Substitutions in an antibody Fv designed against Nosema diphosphoinositol polyphosphate phosphohydrolase 1

Target sequence: MSKTTKAGTIPVYGKDVILVQSIRHPGRLVLPKGKIKKGENPLDAAKRETLEETGAIGTIDPTVVFYNDSTVYYLMRVDKLLKNYDEKDERHRQQMKFDHVEDSLRVQDKIKRIVRDTKKHLE

Starting Fv: VH: EVKLEESGGGLVQPGGSMKLSCAASGFTSGVYQIDWVRQSPEKGLEWVAEIYNFGDEDAIHYAESVKGRFTVSRDDSKSSVYLQMNSLRAEDTGIYYCSGNEQKYWGQGTLVTVSA VL: QVVLTQSPGIMSASPGEKVTITCSASSSVYYMYWFQQKPGTSPKLWIYSTNKLISGVPARFRGSGSGTSYSLTISRMEAEDAATYYCQQDEMNQLTFGGGTKLEIK

This is the structural model for those sequences.
Amino acid sequence: MSKTTKAGTIPVYGKDVILVQSIRHPGRLVLPKGKIKKGENPLDAAKRETLEETGAIGTIDPTVVFYNDSTVYYLMRVDKLLKNYDEKDERHRQQMKFDHVEDSLRVQDKIKRIVRDTKKHLE
Amino acid sequence: EVKLEESGGGLVQPGGSMKLSCAASGFTSGVYQIDWVRQSPEKGLEWVAEIYNFGDEDAIHYAESVKGRFTVSRDDSKSSVYLQMNSLRAEDTGIYYCSGNEQKYWGQGTLVTVSA
Amino acid sequence: QVVLTQSPGIMSASPGEKVTITCSASSSVYYMYWFQQKPGTSPKLWIYSTNKLISGVPARFRGSGSGTSYSLTISRMEAEDAATYYCQQDEMNQLTFGGGTKLEIK
């Protein structure tokens, strides 16, 4: 039984993945995620953090789930990508083709693996 | 074959302006990131600016030594990135490279000389 | 911004010698990058994310380190390794290079 303290999504918009600059290391790209609040369900936390960090709104597929370092990630099919959102001025979002994610030197191997496996579910 | 080609360098007086171009070709999925890096005998390699293509908006960062004087822009229809350099100083002299997709690809460089 | 200090500035090595080039950061960084440059050519990314070799880089090259102390090692010097090597970091959206180490063959 894994101890999950954070929740996030793999936001897929068309044939792209939405990533964000890391606050701690702005030269790095990460999936949106954050702490699950007390009494908050992980799916709701994932949606909230994704909206705050990327402006992405969409439908979560709860059957596509990945775990990494106490974080649960859900596939989100993005319906809308807002131009204004809470963290717009704190970190930039990156809409990136799946092939670019795989080739990037700034995306961690663990994140690449999650995105690669997500692509298989979309085919 | 992936290629980056700089152009626009030359001789300019202090206080002058110059615009460099970086043309990209051969990128199957496009260029998602470009750096400008300059090199001189006195300072070695010096990062100048970067641009990430982030969906709707670019993320652009500048070295402190060029903030307010240099501006990066893109023209996707020409697969090109530009470096507008204003208020040029002698210490801006060097070979200017563009490098792409997290510095995996480099152009040949273009020489900028700032001299009275 | 993070200042990178490379040591030595210039060195020579005979074929087969082990070479170590160091890069010291003024504050802690997560990753170090290394570039090789030969006269009259553009720099080439050589080692990324501290210890990963770019495709085509000979296996005799190795990157290591953490925090403020990083190094590039060549297990057995070869004539083709003569070049200038630069370290680079990318913390806080401010990329900085070290001053370079010119490596010559004896």

The site on this Nosema phosphohydrolase included a basic loop at Arg24 to Arg28 and a stretch from Lys88 to Arg106 that mixed charged, polar and hydrophobic side chains. Binder residues are labelled heavy or light, with sequential numbering along each chain. All structures and binding outcomes described here were computed by a model, and none was measured.

Candidate 1 carried light Asp90→Tyr and was far more likely to bind, by the model, than the starting Fv. The start could not be placed reliably on the target, whereas light Tyr90, in CDR-L3, now rested against target Arg106. An aromatic ring offers arginine a broad surface, which may have anchored the complex. This became the running best.

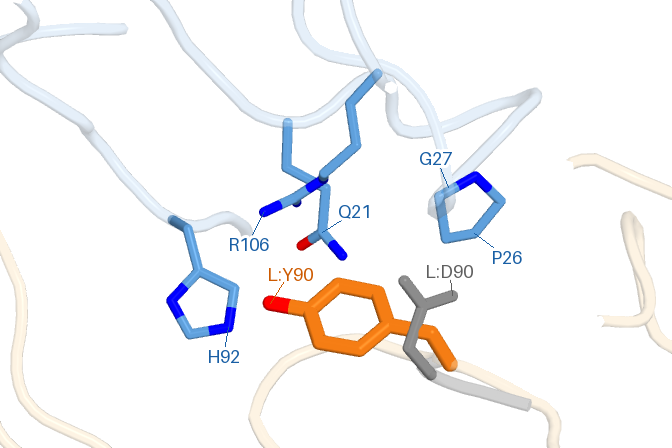
Light Asp90→Tyr near target Pro26, His92 and Arg106, with the old binder laid onto the new pose (old side chain gray, new orange, target residues blue). Throughout, dashed lines are the polar contacts of just the one model drawn; a bond that most other predictions lack is treated as absent in the text.

Candidate 2 combined heavy Ser29→Leu and heavy Lys104→Arg. The model rated it far less likely to bind, and it was dropped. Heavy Ser29 (CDR-H1) had hydrogen-bonded through its backbone to target His100, and heavy Lys104 (CDR-H3) to the backbone of target Asp103. No dependable pose remained to show which substitution was responsible.

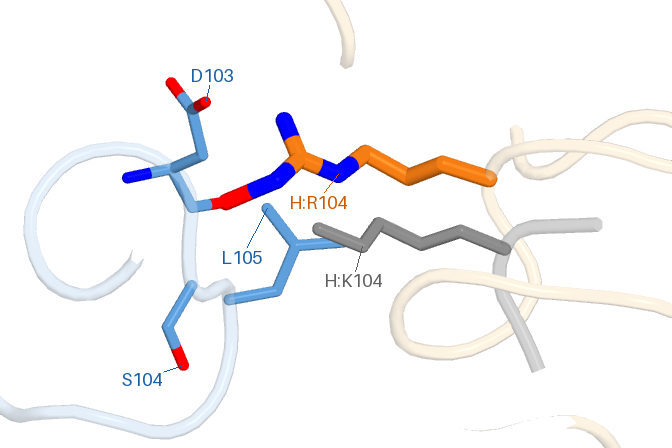
Heavy Lys104→Arg beside target Asp103, Ser104 and Leu105.

Light Tyr31→Glu and light Glu91→Asn made candidate 3 more likely to bind in the model, and both were kept. In CDR-L1, light 31 exchanged packing and hydrogen bonds with target His25 and Arg28 for a salt bridge to Arg28, plausibly a better match for this basic loop. Light 91 only grazed target Pro26 in either form. Heavy Lys104 also gained a salt bridge to target Asp103.

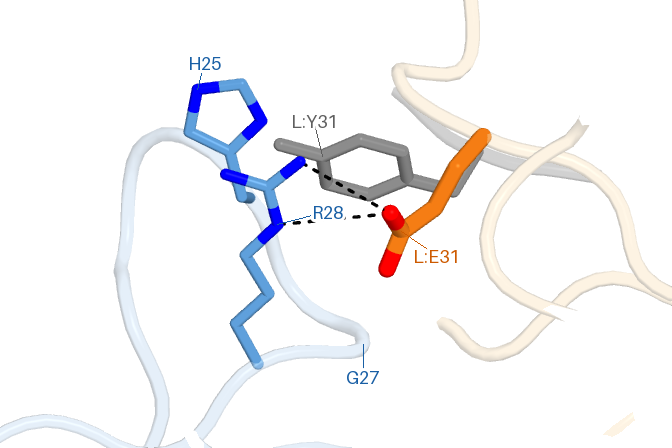
Light Tyr31→Glu with target His25, Gly27 and Arg28.

Candidate 4, light Tyr30→Gly, left the modelled likelihood of binding about the same. The ring had lain against target Arg24, His25 and Pro26, which glycine hardly reached, so that packing apparently added little on balance. The running best retained tyrosine.

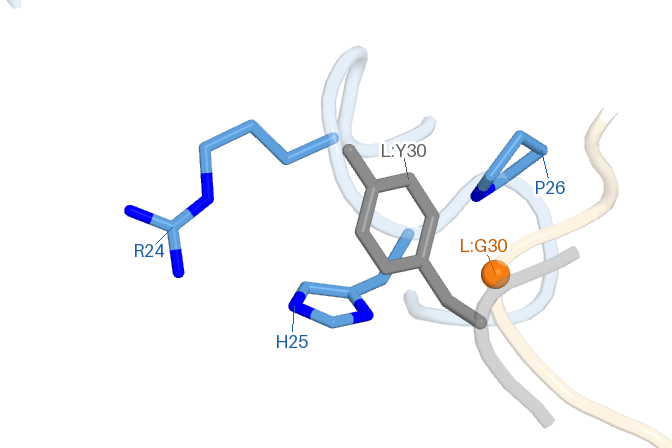
Light Tyr30→Gly with target Arg24, His25 and Pro26.

With heavy Glu57→Trp and light Tyr30→Glu, candidate 5 was predicted less likely to bind and was set aside. Heavy 57 (CDR-H2) gave up a salt bridge with target Lys83 to lie against Arg93. Light Glu30 touched target His25 and hydrogen-bonded to the Gly27 backbone. Since the light 30 ring had seemed dispensable, the lost salt bridge was a reasonable suspect, though it was not tested alone.

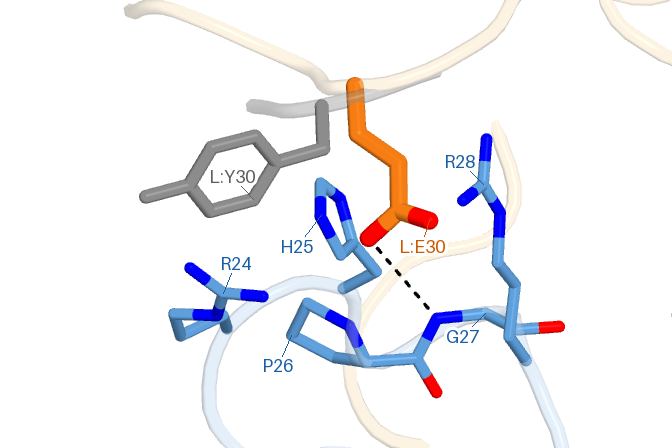
Light Tyr30→Glu beside target Arg24 through Arg28.

Candidate 6 introduced heavy Asp56→Asn, light Met92→Phe and light Asn93→Arg. By the model it was more likely to bind, and it became the running best. Light Met92 had contacted target Glu90, whereas the phenylalanine nestled among target Gln21, Pro26 through Leu29, His92 and Arg106. Heavy 56 and light 93 lost hydrogen bonds to target Tyr13 and His92, respectively. The ring's broad packing was the likeliest benefit, although the three substitutions were not separated.

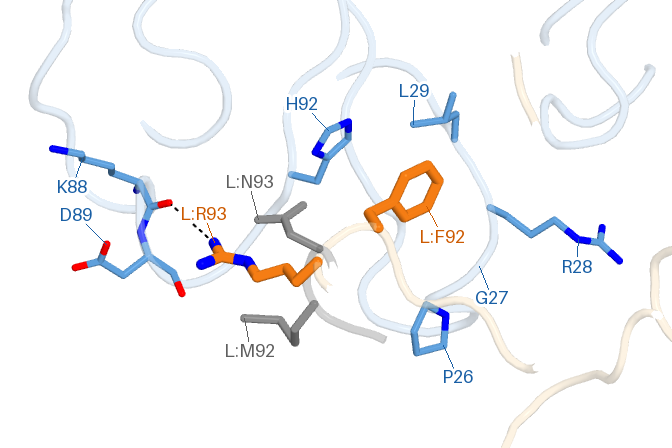
Light Met92→Phe and Asn93→Arg near target Pro26 through Leu29, Lys88 and His92, with the old binder laid onto the new pose.

Heavy Lys104→Val alone made candidate 7 less likely to bind, according to the model. Valine preserved the contact with target Leu105 but could not hydrogen-bond to the Asp103 backbone. This suggested a need for a long side chain with a donor at its tip, and lysine stayed.

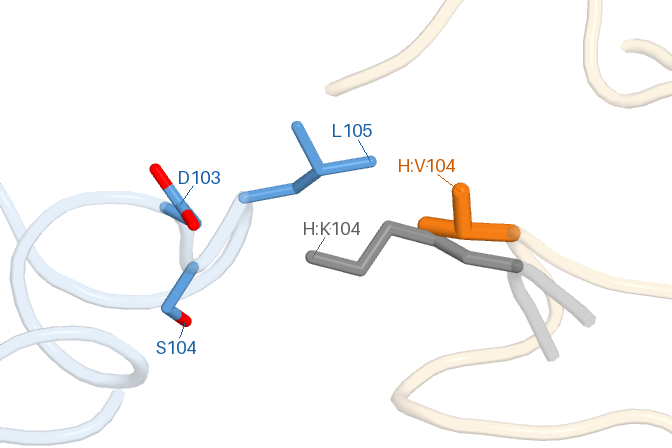
Heavy Lys104→Val with target Asp103, Ser104 and Leu105.

Candidate 8 paired heavy Ser29→Tyr with light Tyr90→Glu; the model found binding less likely, and neither was kept. The pose shifted, and heavy 29 traded its backbone bond to target His100 for packing against Asp99. Light Glu90 formed a salt bridge with target Arg106 in place of tyrosine's packing and hydrogen bond. Together with the starting aspartate, this hinted that a ring suited light 90 better than an acid.

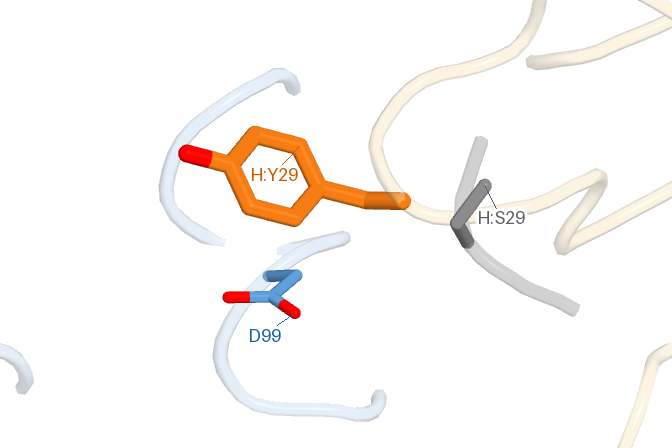
Heavy Ser29→Tyr near target Asp99, with the old binder laid onto the new pose.

Heavy Gly55→Ile and light Ser49→Asp gave candidate 9, which was far less likely to bind by the model and was discarded. Heavy 55 lost its backbone hydrogen bond to target Gln95. Light Asp49 (CDR-L2) formed a salt bridge with target Arg28 while light Glu31 lost its own, so the two acids may have competed. The bulk of isoleucine could also have contributed.

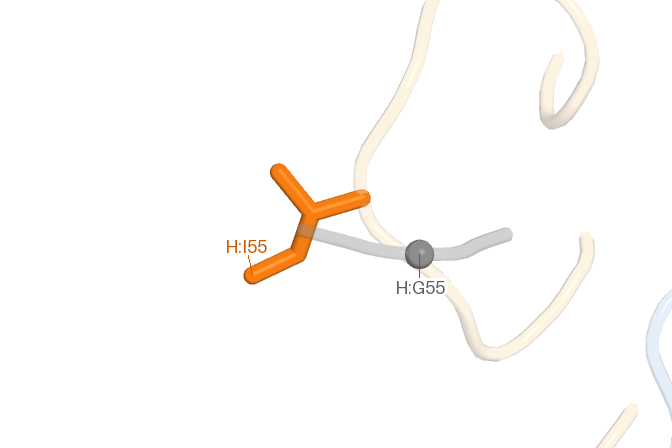
Heavy Gly55→Ile, with the old binder laid onto the new pose and no target residue near enough to draw.

Candidate 10, with heavy Tyr52→Phe and heavy Gly55→Ser, was predicted more likely to bind and became the running best. The heavy 52 ring moved from target His92 to Gln94, and heavy Ser55 held no lasting contact. Light Tyr30 gained a hydrogen bond to target Gln21, while light Tyr90 lost one to target Arg106. These mixed changes did not clearly explain the gain.

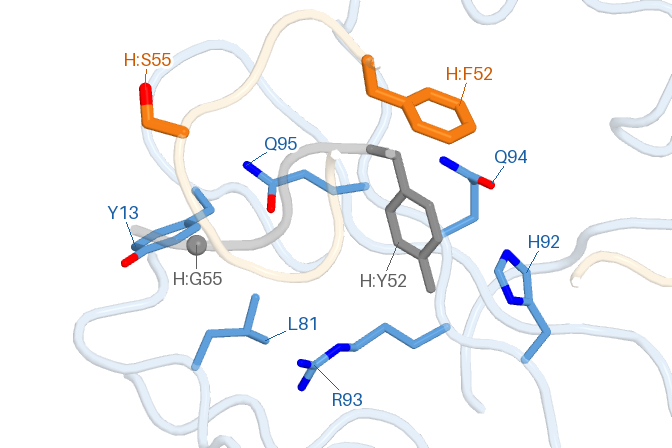
Heavy Tyr52→Phe and Gly55→Ser near target Tyr13 and His92 through Gln95.

In candidate 11, heavy Lys104→Gln and light Phe92→Leu made binding less likely in the model, and both were dropped. Glutamine reproduced lysine's contacts with target Asp103 and Leu105. Leucine still reached target Gln21 and His92 but not Gly27 or Leu29, pointing tentatively to poorer filling of that space, although the lost charge at heavy 104 might also have mattered.

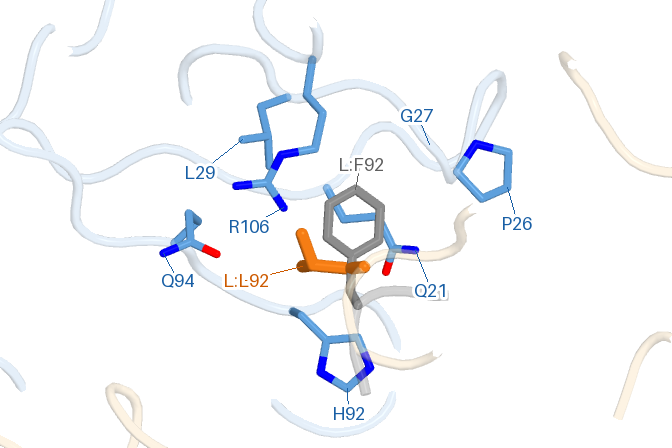
Light Phe92→Leu among target Gln21, Gly27, Leu29 and His92.

Candidate 12 carried heavy Phe54→Glu and heavy Lys104→Arg. The model judged it more likely to bind, and both were carried forward. Heavy 54 lost its packing against target Gln95, while arginine maintained lysine's contacts. The benefit may have come from a shifted pose, in which heavy Ser29 gained a backbone bond to target Lys97 and packing against His100. Arginine's acceptance here cast suspicion on heavy Leu29 in candidate 2.

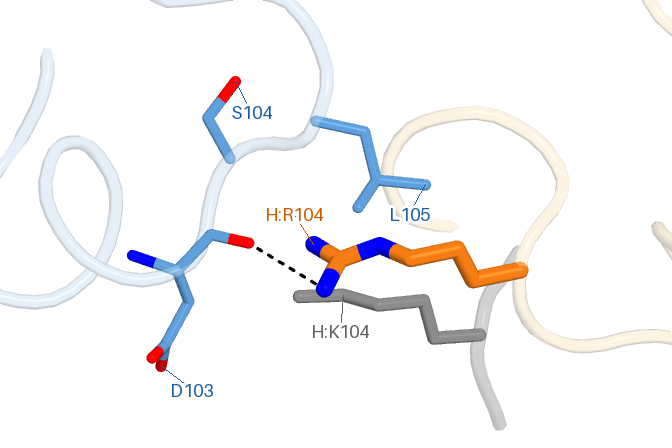
Heavy Lys104→Arg with target Asp103, Ser104 and Leu105.

Heavy Val31→Asp with heavy Gln103→Phe left candidate 13 less likely to bind, by the model, and the running best stood. The aspartate added a salt bridge to target Lys97 where valine had made no stable contact. However, heavy Ser29 lost its hold on target Lys97 and His100, and heavy 103 lost its hydrogen bond to target Arg106.

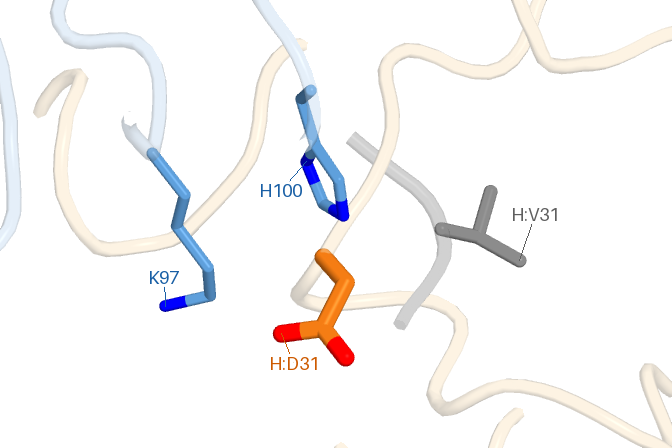
Heavy Val31→Asp with target Lys97 and His100.

Candidate 14 combined heavy Val31→Asp, heavy Gln33→Asn and light Gln94→Thr. It was predicted less likely to bind and was not retained. The salt bridge to target Lys97 again coincided with lost heavy Ser29 contacts, suggesting an unfavorable exchange. The shorter heavy Asn33 no longer bonded to target Arg106, and light 94 had no persistent contact in either form.

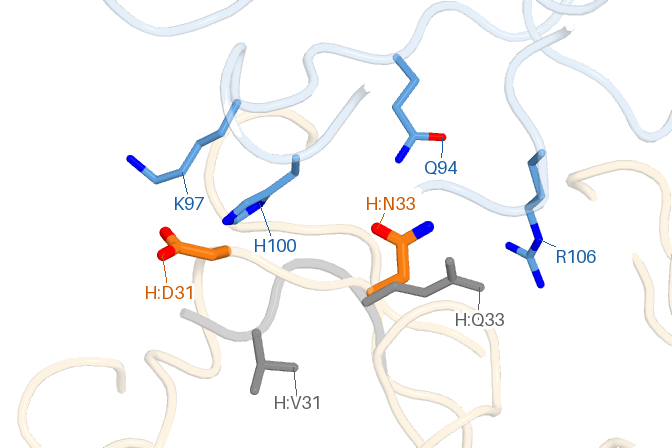
Heavy Val31→Asp and Gln33→Asn near target Gln94, Lys97, His100 and Arg106, with the old binder laid onto the new pose.

With light Ile54→Met, candidate 15 was about as likely to bind as the running best in the model. Both side chains merely brushed target Leu105, consistent with a peripheral position, although some heavy CDR-H1 contacts were lost. Isoleucine was retained.

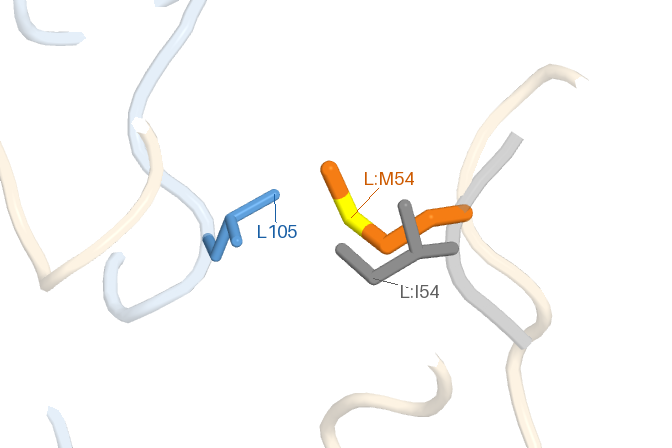
Light Ile54→Met beside target Leu105.

The best design overall was candidate 12, which had a confidently predicted interface and was far more likely to bind, by the model, than the start.

Final Fv: VH: EVKLEESGGGLVQPGGSMKLSCAASGFTSGVYQIDWVRQSPEKGLEWVAEIFNESNEDAIHYAESVKGRFTVSRDDSKSSVYLQMNSLRAEDTGIYYCSGNEQRYWGQGTLVTVSA VL: QVVLTQSPGIMSASPGEKVTITCSASSSVYEMYWFQQKPGTSPKLWIYSTNKLISGVPARFRGSGSGTSYSLTISRMEAEDAATYYCQQYNFRQLTFGGGTKLEIK

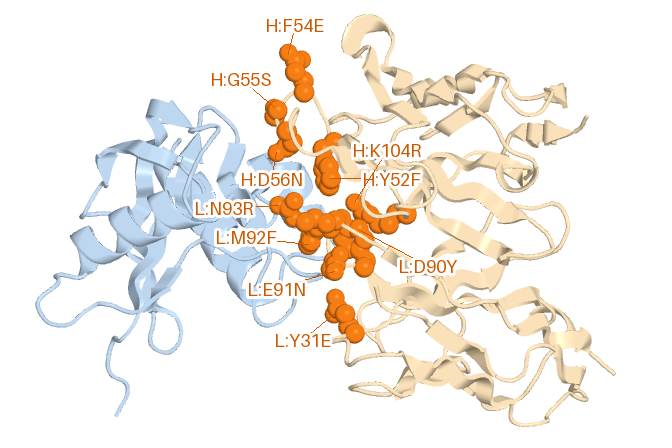
The whole final complex, with the target pale blue, the binder pale orange and side chains that differ from the start as orange spheres.

For this target, the predictions favored aromatic residues in CDR-L3: light Tyr90 against target Arg106, the only gain traced to a single substitution, and light Phe92 between the target's basic loop and His92. They also favored an acid at light 31 facing target Arg28, and a long, basic hydrogen-bond donor at heavy 104 reaching past target Leu105 to the Asp103 backbone. The preferred design retained a small heavy Ser29 against target His100, heavy Gln33 and Gln103 bonded to target Arg106, and heavy Glu57 paired with target Lys83.

The predictions disfavored valine at heavy 104. Less certainly, because these came with other substitutions, they argued against bulk at heavy 29 or 55, leucine at light 92, and acids at light 49, light 90 or heavy 31. Each of those acids formed a new salt bridge in a candidate that lost other contacts and was less likely to bind, by the model.